Biochemist: The target is phospholipase A and acyltransferase 4-like, from Euacanthomorphacea.

Target sequence: MDLMGQWNSILSQITEKQIDKNVSTAEIGDLIEFVYQGTGFSLWGVYDGDGHVIHFGVADENLMQRVCRSFLQQMVQHSSGDRLLKRTKIRRQPIAQIKVPLGTRIKVNNNKHRLSPSPQDLMRHRCDTFLDQEFTYDLLNFNSEHFATFVRYGRAVCNQIPFKKKDEEHTGATQTFDLIMQQRMETEI

Starting minibinder: MDFDKLSKEELSKLADKALKKAEKTGEISEELGILVYFGVKNDPRKVFSPEILERMRKVLRKYLERV

The predicted pose of the binder on its target:
């Protein structure tokens, strides 16, 4: 094992200790925050038990790639070679397998939003409805925080946007999730 | 750094410096990435000059095509 491989093994062990320390007492429906070092924003997911998180499947694209993609999509005028916003799936993953930058802190954080949680079975139903569905990730308008807060609170909120009022609902994102919930309900027996 | 306190001109000067390196190497430095992120959060057309925006577009597109 070369030096980079030895370093990566050490970093994996540190991540496992964070999970044991910070997540071991989490309850299903708790919000999990992945706090990136130095950039001022976080990824969010919903704890689903047994060390697993349901999240807006962008973890395999690093933060730099996601920032660049979001910029280009804001500047798009249908020019050749521009990349669209990443289509990705909401997926269930072990927290230990989610690739995050070095220095990322992992914690349960139900206190970033002053909203009342939904009943746990409703949160489960929302997760089940959205699991494996594809969406276009948008850093500002349809991101991991919008998904996680909709699951827990029924309202899509992102408090990471510097000019928005704290806990201000993104009604477009909420409406998108609500329509999908309504469609699921209409097809159930 | 608190970019909210910098003028459009000051931000564009910082971006010019970071872009010169990226234009030569094709790599996005952490400094350039943070400036681009600030633009994304605050409407890039309000944050940076048109010249800086076009250079960012070109550099970032090439970066993403390689990854």

Structural biologist: All structures and binding effects here are computed, not measured.

Biochemist: What does N42H/L60D/E65R do to the binder?

Structural biologist: It is predicted to be damaging, and no reliable complex emerges. L60, in binder helix 3, originally rests against target C68, F71 and L72, while N42 and E65 hardly engage the target. Burying aspartate in that hydrophobic patch is the likeliest problem, though the substitutions are not tested separately.

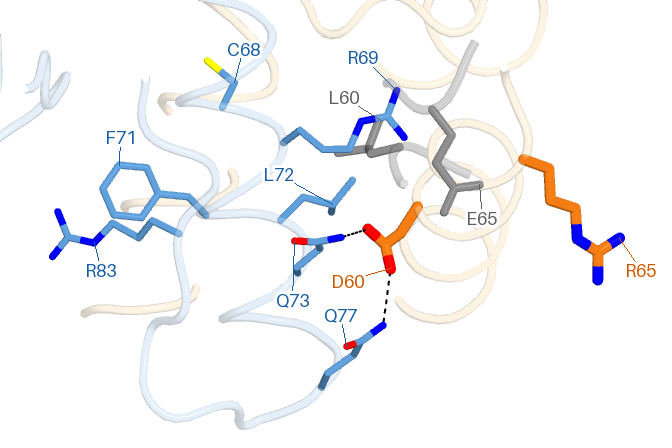
L60D and E65R near target C68, F71, L72 and R83, with old side chains gray, new ones orange and target residues blue. In every panel, a dashed line is a polar contact in that particular model; the text counts only contacts that most of the models share.

Biochemist: And M56R, also in helix 3?

Structural biologist: Predicted affinity falls. The methionine lies against target F71, whereas with arginine the binder's placement becomes uncertain. A charged group is probably a poor substitute for a flexible, nonpolar side chain beside that ring.

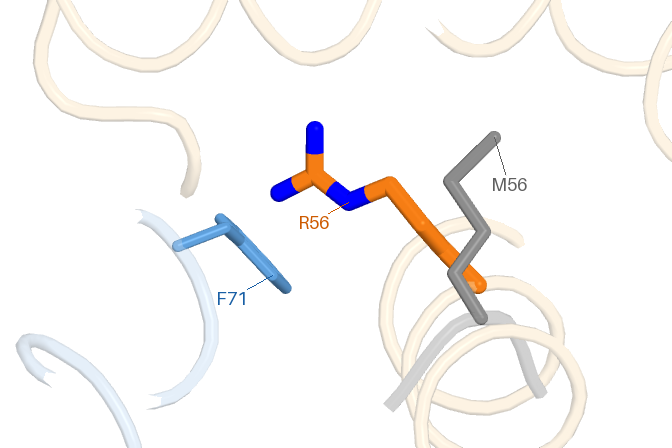
M56R beside target F71.

Biochemist: How does V36K/R57S/L64F fare?

Structural biologist: The calculation disfavors it and finds no convincing arrangement. In the starting design, V36 in binder helix 2 meets target V67 and F71, R57 meets L72, and L64 meets Q65, C68 and R69. Lysine brings charge to a greasy surface, serine shortens the reach, and phenylalanine adds bulk. Any of these could be responsible.

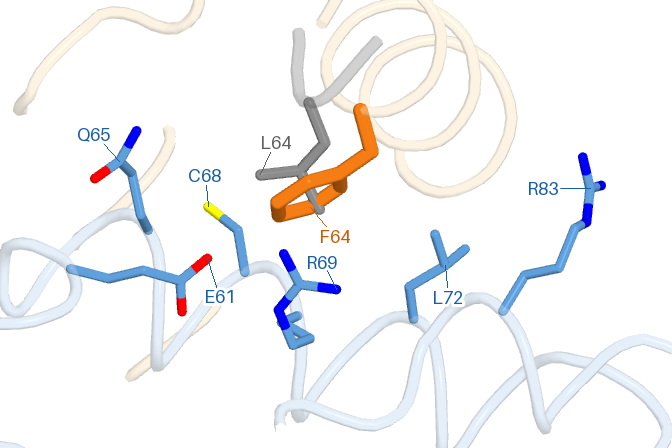
L64F among target Q65, C68, R69 and L72.

Biochemist: What about V36W/R45I/E65W?

Structural biologist: A predicted loss, with no dependable model of the complex. Tryptophan may be too large for the space V36 fills against target V67 and F71. However, the variant also replaces binder loop residue R45, which touches target M75, and the peripheral E65, so the cause stays open.

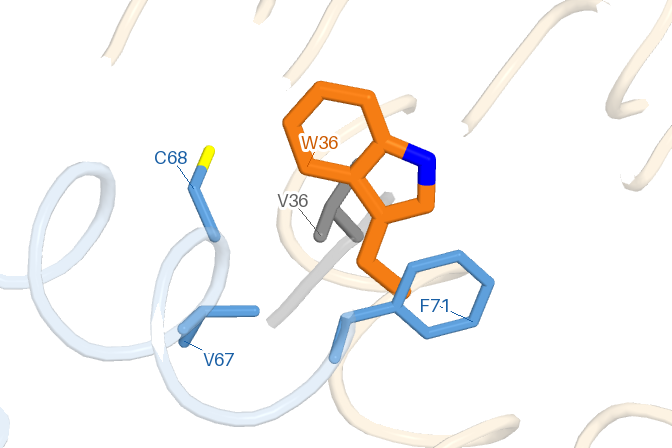
V36W with target V67, C68 and F71.

Biochemist: Suppose K41A is paired with M56R.

Structural biologist: Predicted affinity drops, and the binding geometry is unresolved. K41, in binder helix 2, only grazes target G40 to begin with. M56R is already disfavored alone, so this says little about the alanine, except that it offers no rescue.

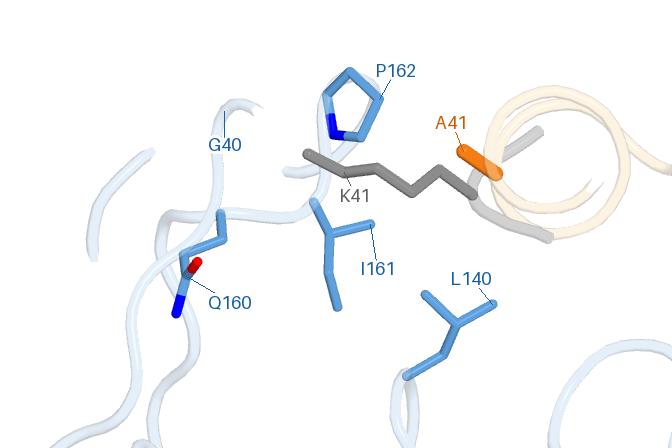
K41A near target G40, L140 and P162, with the variant laid onto the earlier design's pose.

Biochemist: What happens with R45Q alone?

Structural biologist: It is predicted to be tolerated, with essentially no change. Arginine leans on target M75, while the shorter glutamine only brushes it. Neither that contact nor the positive charge seems important. The starting design remains the running best.

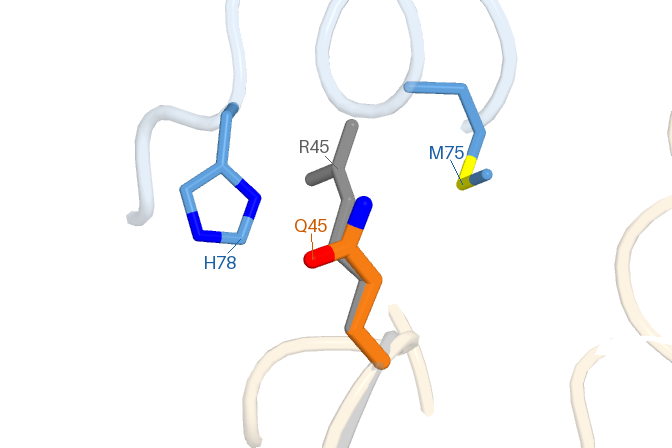
R45Q near target M75 and H78, with the old binder laid onto the new pose.

Biochemist: And P44L/R45K, in the same loop?

Structural biologist: Predicted affinity stays about level, so neither substitution is kept. L44 retains proline's contacts with target F71, Q74 and M75 and adds a backbone hydrogen bond to Q74. K45 meets target H78 instead of M75. The binder shifts: its E30 and I34 reach target F41, and its E31 reaches P162, but its R57 and L60 leave L72. The gains and losses may cancel.

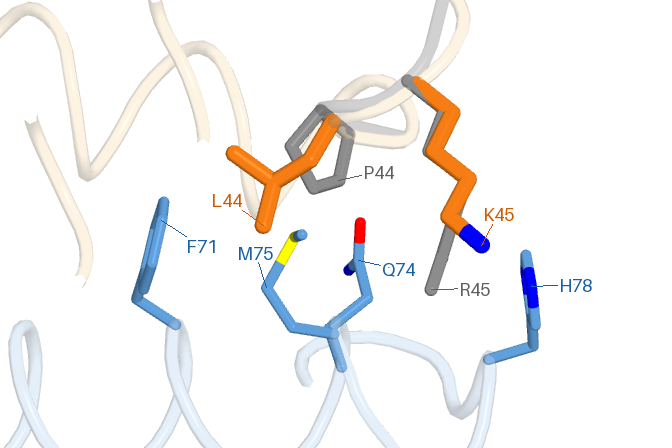
P44L and R45K with target F71, Q74, M75 and H78, the old binder laid onto the new pose.

Biochemist: What does L53H do?

Structural biologist: The calculation is largely indifferent to it. In binder helix 3, leucine touches target F71 and M75, and histidine keeps only M75. This position apparently accepts a more polar residue, but the substitution is not carried forward.

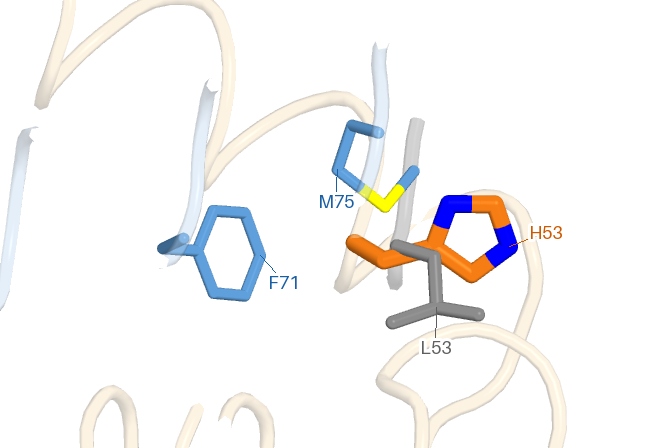
L53H next to target F71 and M75.

Biochemist: How about S29N/P44L?

Structural biologist: This is predicted to be advantageous and becomes the running best. L44 again sits against target F71, Q74 and M75, with the backbone hydrogen bond to Q74. The binder again shifts, taking its R57 and L60 off target L72. In the loop before binder helix 2, S29 only skims target M64, and N29 has no lasting partner. Since P44L with R45K is neutral, leucine cannot take the credit alone, and the contacts do not explain the difference.

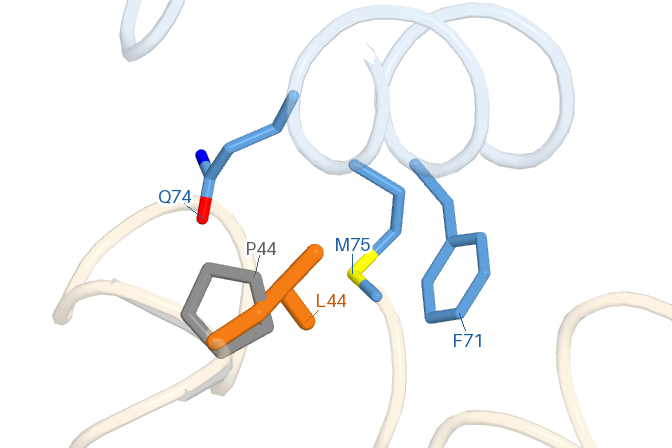
P44L against target F71, Q74 and M75, with the old binder laid onto the new pose.

Biochemist: On that background, what does V40I/L44Y/R57Y give?

Structural biologist: A predicted loss, and the complex can no longer be modelled with confidence. In the running best, binder V40, L44 and R57 all touch target F71, and V40 and L44 form backbone hydrogen bonds to Q74. Adding bulk at V40 and L44 while introducing another ring at position 57 may crowd this area.

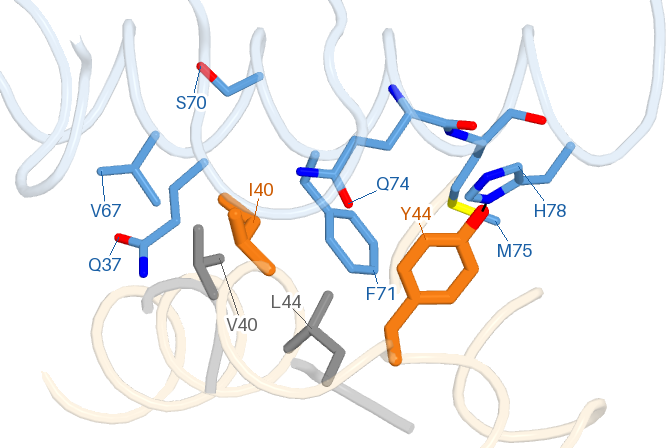
V40I and L44Y around target S70, F71, Q74 and M75.

Biochemist: And Y63I?

Structural biologist: Predicted affinity declines. Late in binder helix 3, tyrosine covers target M64, Q65 and C68, while isoleucine leaves the docking uncertain. A shorter, branched side chain probably cannot replace that flat ring, and it also suits a helix less well than many other nonpolar residues.

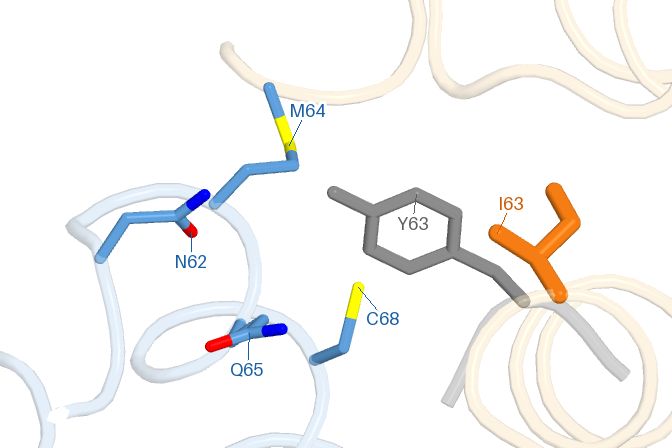
Y63I near target M64, Q65 and C68, with the variant laid onto the earlier design's pose.

Biochemist: What about R57W?

Structural biologist: The calculation favors it, and it joins S29N/P44L in the running best. Where arginine touches just target F71, tryptophan spreads over F71, L72, M75 and V76. Binder L64 also picks up target L72. The broad indole ring seems well matched to this hydrophobic face of the target helix, and here the predicted gain belongs to a single substitution.

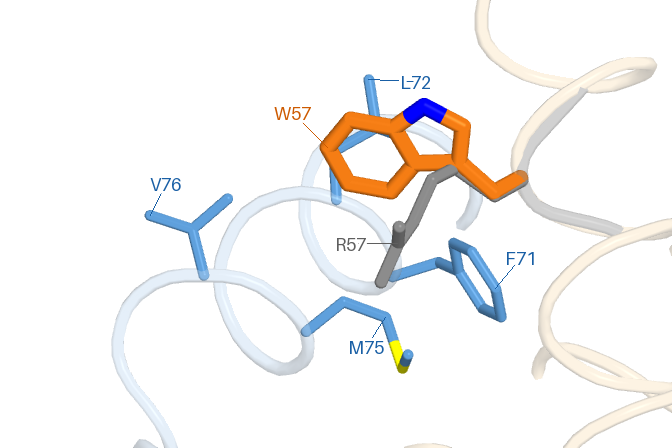
R57W with target F71, L72, M75 and V76, the old binder laid onto the new pose.

Biochemist: How does M56F/L64E compare?

Structural biologist: It is predicted to be damaging. F56 keeps methionine's contact with target F71. E64 forms a salt bridge with target R69 and still touches L72, but gives up leucine's contacts with Q65 and C68. Elsewhere, binder I34 loses target F41 and L139, and binder L35 loses F163. The salt bridge apparently does not repay the lost packing, though either substitution could be the cause.

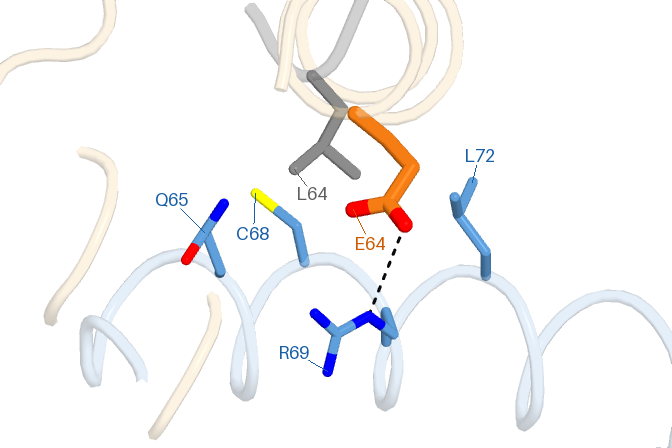
L64E among target Q65, C68, R69 and L72.

Biochemist: What comes of E31M/Y63W?

Structural biologist: Predicted affinity falls sharply, with no trustworthy placement of the binder. In the running best, E31 in binder helix 2 lies against target P162 and F163, and Y63 against Q65 and C68. Tryptophan may not fit where tyrosine does, or glutamate may matter more than its nonpolar partners suggest.

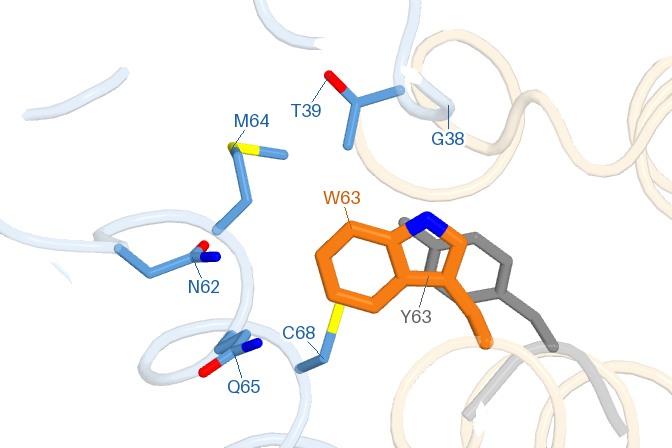
Y63W near target T39, M64, Q65 and C68.

Biochemist: And E31A/V36A?

Structural biologist: A large predicted loss, again without a credible complex. Alanine would shorten both the glutamate against target P162 and F163 and the valine against V67 and F71, plausibly leaving gaps at separate patches. Both strongly disfavored variants replace binder E31, which is suggestive, but neither isolates it.

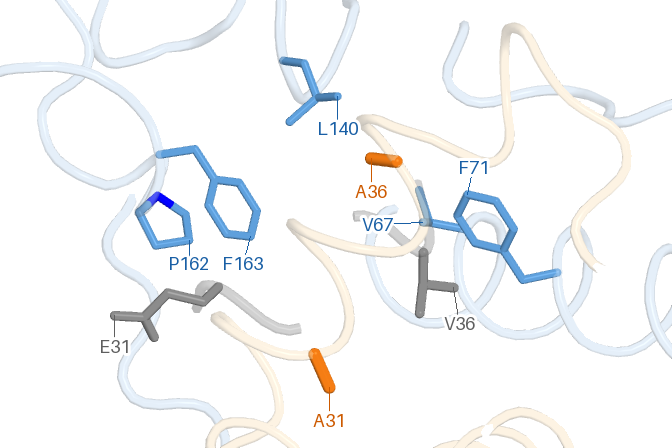
V36A and E31A with target V67, F71, P162 and F163.

Biochemist: What does E30L/R45Y/R61I do?

Structural biologist: It is strongly favored by the calculation and becomes the running best. Binder E30 only brushes target G40, Q160 and P162, whereas L30 settles against T39. I61 makes firm contact with target L72, which R61 merely grazes. Y45 has no steady partner, giving up arginine's contact and backbone hydrogen bond with target M75. Binder K41 also gains target L85. Trading loosely engaged charges for nonpolar contacts plausibly helps, but the individual contributions are unknown.

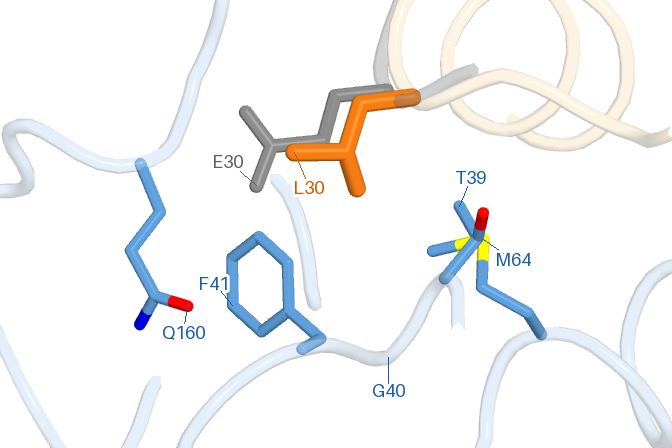
E30L near target T39, G40, F41 and Q160.

Biochemist: Which design is best overall?

Structural biologist: That one, carrying S29N/E30L/P44L/R45Y/R57W/R61I. It has a confidently modelled interface and a large predicted gain over the start.

Final sequence: MDFDKLSKEELSKLADKALKKAEKTGEINLELGILVYFGVKNDLYKVFSPEILERMWKVLIKYLERV

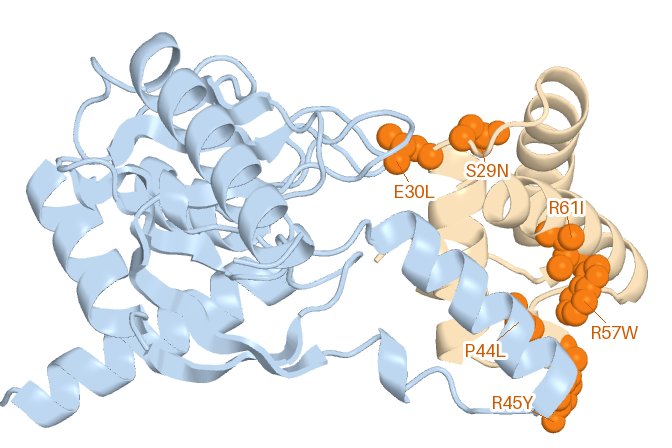
The whole final complex, with the target pale blue, the binder pale orange and side chains that differ from the start as orange spheres.

Biochemist: So what does this target want from a binder?

Structural biologist: The predictions favor nonpolar coverage of the target helix from V67 to V76, centered on F71. Binder V36, V40, L44, M56, W57 and L60 surround that ring, while I61 and L64 join W57 on target L72. The clearest individual preferences are tryptophan over arginine at binder position 57, methionine over arginine at 56, and tyrosine over isoleucine at 63.

The target's loops supply another surface. Binder L30 meets T39, while binder E31, I34, L35, Y37 and F38 together cover L139, L140, P162 and F163. Polar links complete the model: binder Y37 and K41 pair with target D138, and V40 and L44 make backbone hydrogen bonds to target Q74.

Binder positions 45 and 53 appear forgiving. On the less direct evidence of combined substitutions, the predictions favor keeping E31, keeping a compact hydrophobic side chain at 36, and avoiding both crowding around target F71 and new charges at binder positions 36, 60 and 64, even where a salt bridge is available.